Mutating a nanobody against a YafQ family toxin

The target is a YafQ family toxin from a type II toxin-antitoxin system of Gammaproteobacteria.

Target sequence: MAKGSKKNSKGKDAPKRPAELLPRKLDYTSQFARSWERYNKAGRYDLSQIREVCQYLVWRMPLPAQYRDHELAGKPWMGHRELHLDGDFLLVYQRNEEKNLIMLIDIGTHSELFG

Starting nanobody, numbered sequentially rather than by an antibody scheme: QVQLQESGGGLVQPGGSLRLSCAASGFTIGDYYMYWVRQAPEKGLEWVSTIDPGDGKTYYKDSVKGRFTVSRDNAKNTLYLQMNSLKPEDAAQYYCATTDYRGLRLKVYRGQGTQVTVSS

Predicted structure:
């Protein structure tokens, strides 16, 4: 995954242009990248589901109810969302509307992420 | 090189129908999520419809369900949007689009669009 978080920020709070609201930009944290690599090597979970979910998120498509997408509460999770990929396997992400950006924060089991 | 070319737009009366086409080259459309999006004057780009790779499950914005049908012809490598019961609010520039993933890197391809005008 390319690390592109600084590319479109030129230190200005320019108004968002309507034609650039789809798709949203996609980026990820270093923690997400480490977790992705770990799970990819282990092969226990089908990581293609993350790509599927990203299609919904970046194109502003309604997420299917099975993902149980919802906002996280409490510190340090204010402003973060989680959804369920498969059983206890979760994606934590942020939806940054000001930057038109989906930021992937981490993946893992509930106990790994919150335990 | 990936190219997408939309066609089939035009002027139609309310209640009329149009079929949009999107000819694709440089990739096999059956292997990718394909999207229809639209942009009305003074509005942002709006998602309309998606067809999934493989079995071709389809998705629609609520306001077009029952009126619009997305489909593809893999032999012609062409995506279609059948639009029935057109309303003035459907008037827009329509684009087909796709994404290509390399890992988690998202690369977006979009055509130049085709104009749909609905006379009031």
């Amino acid at each position: 995954m390319a690390k592109g978080s600084k590319k479109n920020s030129k230190g200005k709070d320019a108004p968002k242009r309507p034609a650039e609201l789809l798709p949203r930009k996609l980026d990820y944290t270093s923690q997400f990248a480490r977790s992705w690599e770990r799970y990819n090597k282990a092969g226990r979970y089908d990581l293609s589901q993350i790509r599927e979910v990203c299609q919904y998120l970046v194109w502003r498509m309604p997420l299917p109810a099975q993902y149980r997408d919802h906002e996280l509460a409490g510190k340090p999770w204010m402003g973060h969302r989680e959804l369920h990929l498969d059983g206890d396997f979760l994606l934590v992400y942020q939806r940054n509307e000001e930057k038109n950006l989906i930021m992937l924060i981490d993946i893992g089991t509930h106990s790994e992420l919150f335990g | 090189q990936v190219q997408l070319q939309e066609s089939g737009g035009g002027l139609v009366q309310p209640g009329g129908s149009l079929r949009l086409s999107c000819a694709a080259s440089g990739f096999t459309i059956g292997d990718y999520y394909m999207y229809w999006v639209r942009q009305a004057p003074e509005k942002g780009l709006e998602w309309v419809s998606t067809i999934d790779p493989g079995d071709g499950k389809t998705y629609y914005k609520d306001s077009v369900k029952g009126r619009f049908t997305v489909s593809r012809d893999n032999a012609k490598n062409t995506l279609y949007l059948q639009m029935n019961s057109l309303k003035p609010e459907d008037a827009a520039q329509y684009y087909c689009a796709t994404t290509d993933y390399r890992g988690l890197r998202l690369k977006v391809y979009r055509g130049q669009g085709t104009q749909v005008t609905v006379s009031s």

All structures and binding outcomes here come from computational predictions of the interface, not from measurement.

1. Predicted affinity after T99V and R105L stands far below that of the starting nanobody, which remains the incumbent. In the binder's CDR3, T99 hydrogen-bonds to the target's Q55 and rests against its W59, while R105 has no stable contact. The mutant cannot be placed reliably on the target. Valine keeps threonine's shape but lacks its hydroxyl, so I suspect the missing hydrogen bond, though R105L could also contribute.

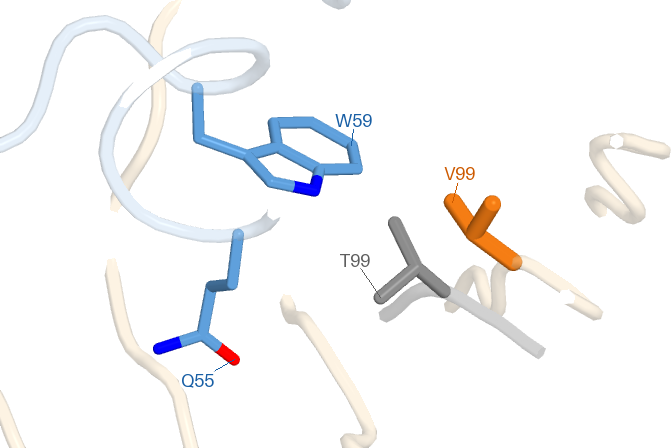
T99V is shown with the old side chain in gray, the new one in orange, and target residues Q55 and W59 in blue. The close-ups each come from a single predicted structure, whose polar contacts are dashed; only those that persist from model to model count as bonds in the text.

2. A97L with V108T leaves the nanobody a weaker predicted binder, and neither mutation is kept. In CDR3, leucine at 97 touches target W59 just as alanine does. V108 lies against target P23 and W59, whereas threonine only grazes W59. Binder G103 also loses its backbone hydrogen bond to target R51, and binder L104 leaves target W36. A hydroxyl may suit the nonpolar patch at 108 poorly, or the larger leucine may displace the loop.

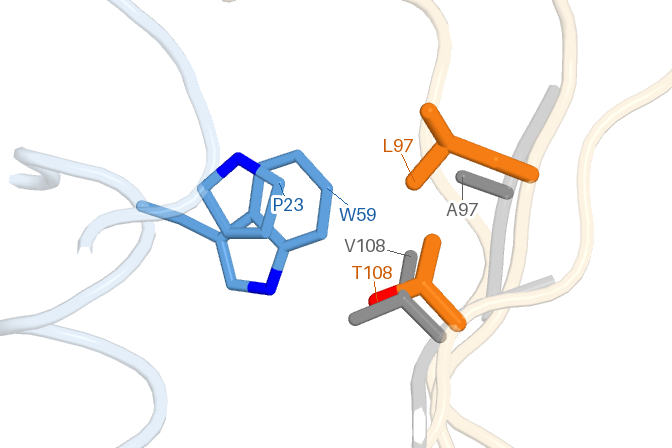
V108T and A97L are shown beside target P23 and W59.

3. I'd call D52Y with Y101L a winner for predicted binding, and this design becomes the incumbent. In CDR2, D52 makes no lasting contact, but tyrosine hydrogen-bonds to target E52 and Y56 and lies against Y56. In CDR3, leucine keeps Y101's contact with target R51 but not with Q55, and binder G103 loses its backbone bond to R51. The gain plausibly comes from replacing an acid near target E52 with a longer, neutral hydrogen-bonding group, although the mutations are not tested separately.

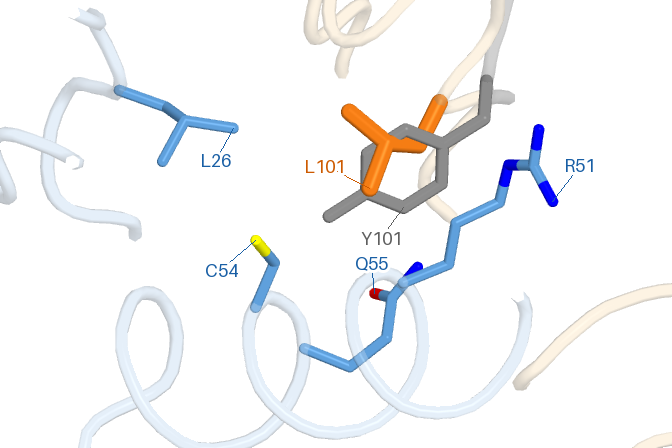
Y101L is shown with target L26, R51, C54 and Q55.

4. For Y33D with L101P, the computed binding call is greatly weakened relative to the incumbent, which stays. Y33 in CDR1 sits against target Q55, which aspartate hardly reaches. Proline at 101 trades packing against target R51 for a backbone hydrogen bond to it. Meanwhile binder Y52 loses its bond to target E52 and its packing against Y56. An acid near E52 and a constrained CDR3 backbone are both plausible costs.

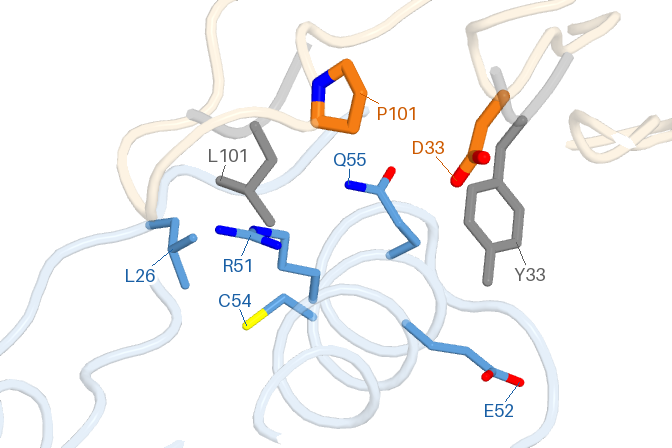
L101P and Y33D are shown with target L26, R51, E52, C54 and Q55.

5. Binding under Y33N and A97L is predicted to be severely impaired, so both are dropped. In the incumbent, Y33 covers target Q55 and A97 meets target W59. The mutant has no dependable docking to compare. My guess is that asparagine offers too little surface at 33, or leucine too much bulk at 97.

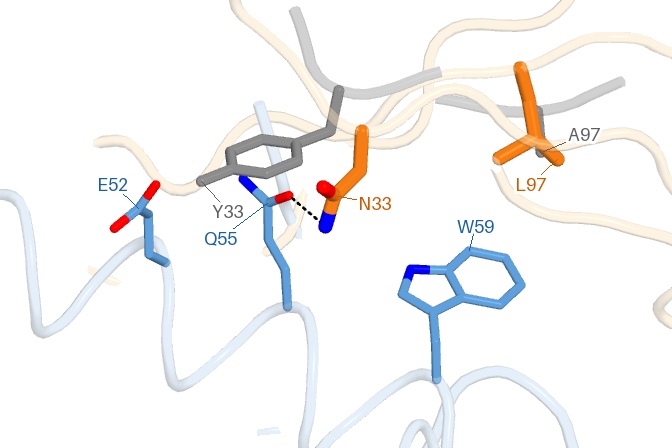
Y33N and A97L are shown near target E52, Q55 and W59.

6. Modelled affinity after A97L and T99Y falls far below that of the incumbent, and the design is set aside. Binder A97 and T99 both lie against target W59, with T99 also bonding to Q55. Again the mutant finds no convincing placement. Enlarging two small side chains beside the same tryptophan probably overcrowds it.

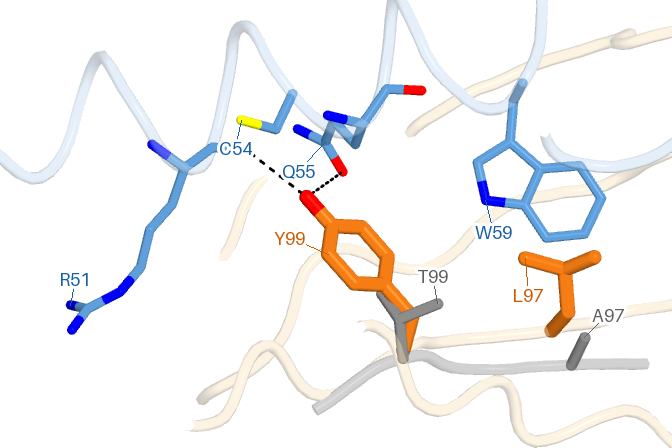
T99Y and A97L are shown with target R51, C54, Q55 and W59.

7. T99S with R102P makes the nanobody a stronger predicted binder, and both are carried forward. Serine retains threonine's hydrogen bond to target Q55 and its packing against W59, and adds a hydrogen bond to W59. Shedding the methyl may let the hydroxyl find a better angle. Neither arginine nor proline at CDR3 position 102 holds a target contact, but proline could help by shaping the loop, so the credit cannot be assigned.

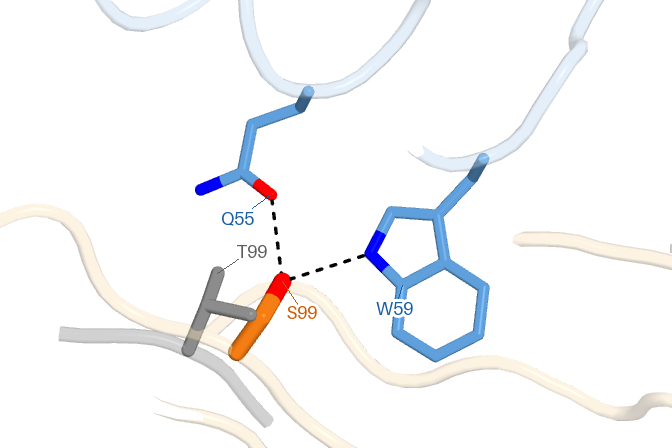
T99S is shown beside target Q55 and W59.

8. I'd call Y33K with L101W a heavy loser for predicted binding, and the incumbent holds. Lysine exchanges Y33's packing against target Q55 for a salt bridge to E52. Binder L101, which now touches target R51 and Q55, becomes a tryptophan that also reaches L26 and C54, and the binder backbone at 101 and 103 bonds to R51. But the nanobody shifts: its Y52 stops packing against target Y56, and its S99 loses target W59 altogether. The new contacts apparently cannot repay the ones they displace.

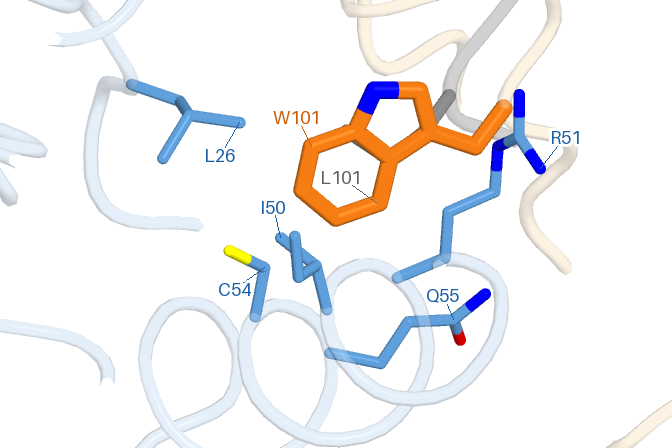
L101W is shown among target L26, I50, R51, C54 and Q55.

9. For S99T with L101P, the prediction is much weaker binding than the incumbent's, and neither is retained. Threonine still touches target W59, but serine's hydrogen bonds to Q55 and W59 are gone. Proline only brushes target R51, where leucine covers R51 and Q55, and binder L106 slides from target P23 to L26. Since threonine bonds to Q55 in earlier designs, proline may be pulling the loop out of register.

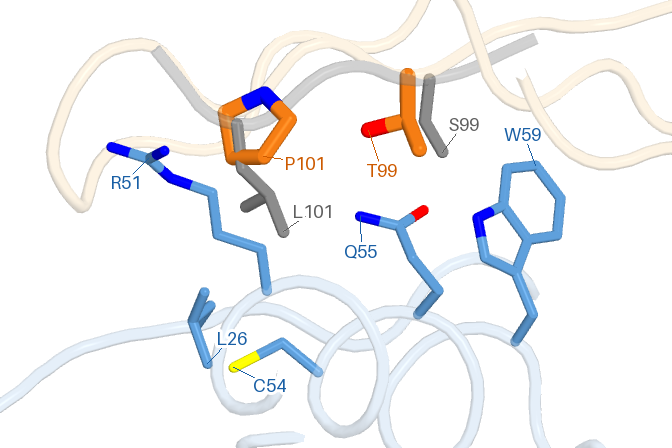
S99T and L101P are shown with target L26, R51, C54, Q55 and W59.

10. Modelled binding under Y35L and L106A is badly impaired, so the incumbent stands. Y35 in CDR1 hydrogen-bonds to target Q55 and lies against W59 and M61, while leucine keeps only W59. In CDR3, alanine gives up L106's contacts with target P23 and V58, and binder L101 also leaves target R51. Both mutations remove nonpolar surface, and either could account for the drop.

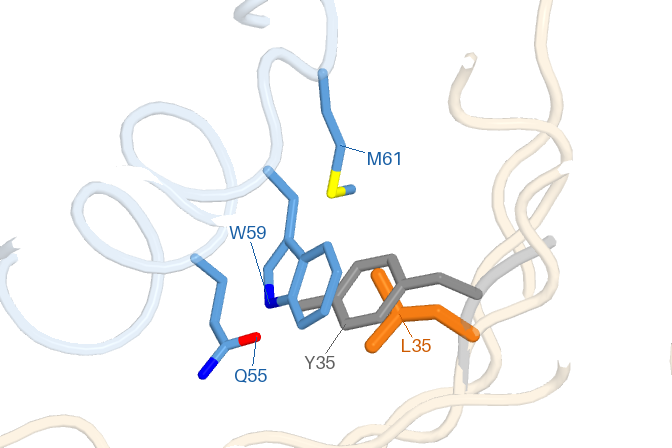
Y35L is shown with target Q55, W59 and M61.

11. Expected affinity after S99M and L104D sits far below the incumbent's, and both are discarded. The binder's L104, in CDR3, nestles among target Y28, F32 and W36, and its S99 bonds to target Q55 and W59. The mutant yields no trustworthy complex, so I can only infer the cause: a charge is costly to bury among aromatic rings, and methionine brings bulk without a hydroxyl.

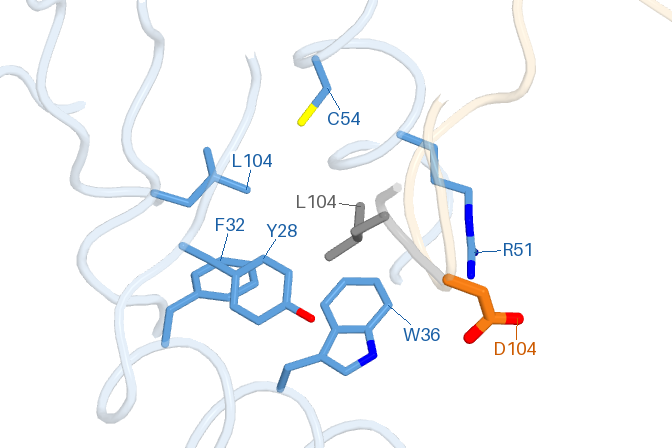
L104D, with the variant laid onto the incumbent's pose, is shown with target Y28, F32, W36, R51, C54 and the target's own L104.

12. Y33R with L106Y leaves a far weaker binder in the prediction, and the incumbent is unchanged. Arginine keeps the contact with target Q55 and adds a salt bridge to E52. Tyrosine at 106 holds target P23 but swaps V58 for L26. Elsewhere, binder Y35 loses its packing against target M61, and binder Y52 its packing against target Y56. As with lysine at 33, the salt bridge comes with looser neighboring packing, which may matter more.

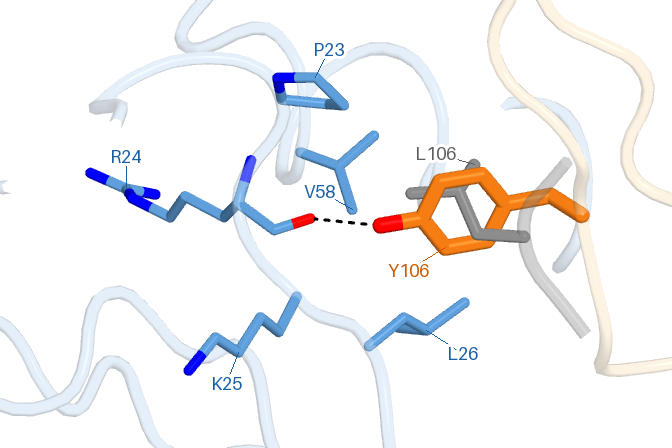
L106Y is shown with target P23, R24, K25, L26 and V58.

13. I'd call Y33M with V108W a loser by a wide margin for computed binding, and it goes no further. The nanobody docks differently, with residue 33 meeting target W59 instead of Q55. Tryptophan at 108 keeps valine's contact with target P23 but loses W59. The indole may be too large for the space valine fills, though removing the ring at 33 could also promote the rearrangement.

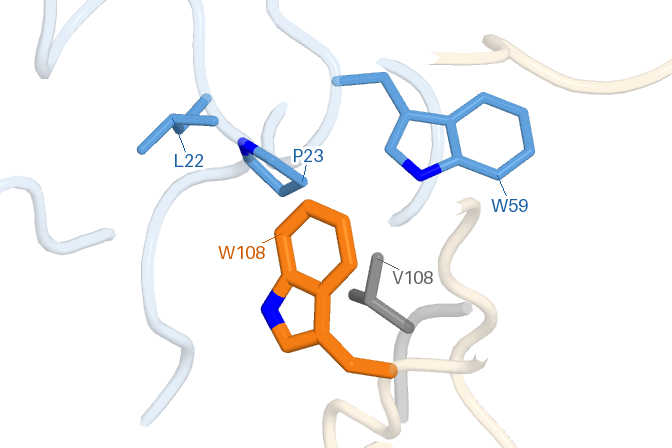
V108W is shown beside target L22, P23 and W59.

14. For S99T with L104I, the modelled call is sharply weakened binding, so the incumbent remains. Threonine keeps the bond to target Q55 and the packing against W59, but not serine's hydrogen bond to W59. Isoleucine touches target Y28, F32 and W36 as leucine does, and binder L106 gains target L26. The lost bond or the added β-branching may matter, but these modest contact changes do not explain so large a drop.

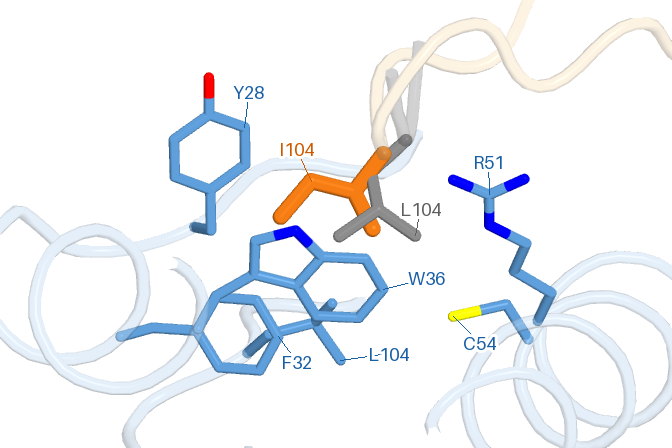
L104I is shown with target Y28, F32, W36, R51, C54 and the target's own L104.

15. Binding under Y35M and L106M is expected to be greatly impaired, and neither is adopted. Methionine at 106 preserves leucine's contacts with target P23 and V58. At 35, methionine keeps target W59 but loses M61 and the hydrogen bond to Q55, just as leucine does there. That points toward the missing tyrosine, although both designs that replace it also alter 106.

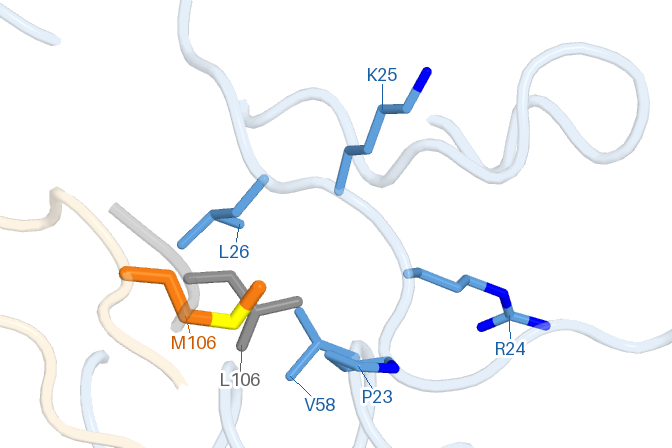
L106M is shown with target P23, R24, K25, L26 and V58.

16. Predicted affinity after Y33W and Y59M stands above that of the incumbent, and both are kept. Where Y33 touches only target Q55, tryptophan spreads over E52, Q55 and Y56 on the target helix and reaches M61 beyond it. In CDR2, methionine at 59 maintains tyrosine's contact with target Y56. Binder S99 gains a backbone hydrogen bond to target Q55, while binder Y52 loses its bond to target E52. The broader ring seems the likelier source of the gain, but Y59M may share in it.

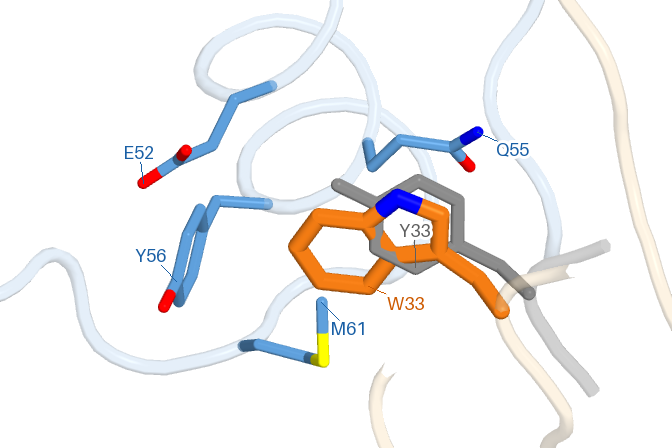
Y33W is shown with target E52, Q55, Y56 and M61.

The best design overall is design 16, which carries Y33W, D52Y, Y59M, T99S, Y101L and R102P. It is predicted to bind far better than the starting nanobody, and its interface is modelled with confidence.

Final sequence: QVQLQESGGGLVQPGGSLRLSCAASGFTIGDYWMYWVRQAPEKGLEWVSTIYPGDGKTMYKDSVKGRFTVSRDNAKNTLYLQMNSLKPEDAAQYYCATSDLPGLRLKVYRGQGTQVTVSS

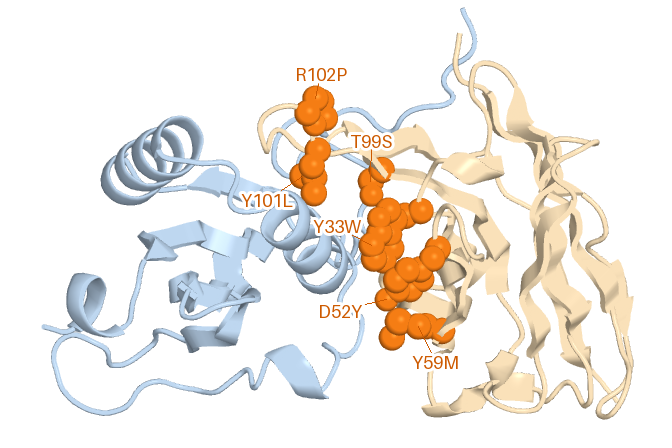
The whole final complex is shown with the target in pale blue, the binder in pale orange, and side chains that differ from the start as orange spheres.

The predictions favor a binder that covers the target helix bearing Q55, Y56 and W59, together with nearby M61, using aromatic surface and neutral hydrogen bonds. Because mutations always come in pairs here, the preferences at single positions are inferences. On the binder, they point to a broad aromatic ring at 33, tyrosines at 35 and 52 to bond with target Q55 and Y56 respectively, and small residues against target W59: alanine at 97 and serine at 99.

Around that center, the models favor moderately sized aliphatic side chains in CDR3. Binder L101 lies on target R51, C54 and Q55, binder L104 on target F32, W36 and I50, and binder L106 and V108 on the patch formed by target P23, V58 and W59. The binder's V37, L45, W47 and T50, never varied, add contacts around target L22, W59, M61 and P62. The predictions argue against charge at binder position 33 or 104, loss of the tyrosine at 35, extra bulk at 97, 99 or 108, and proline or tryptophan at 101. They also give little reason to pursue a salt bridge or a larger contact patch at the expense of existing packing along the helix.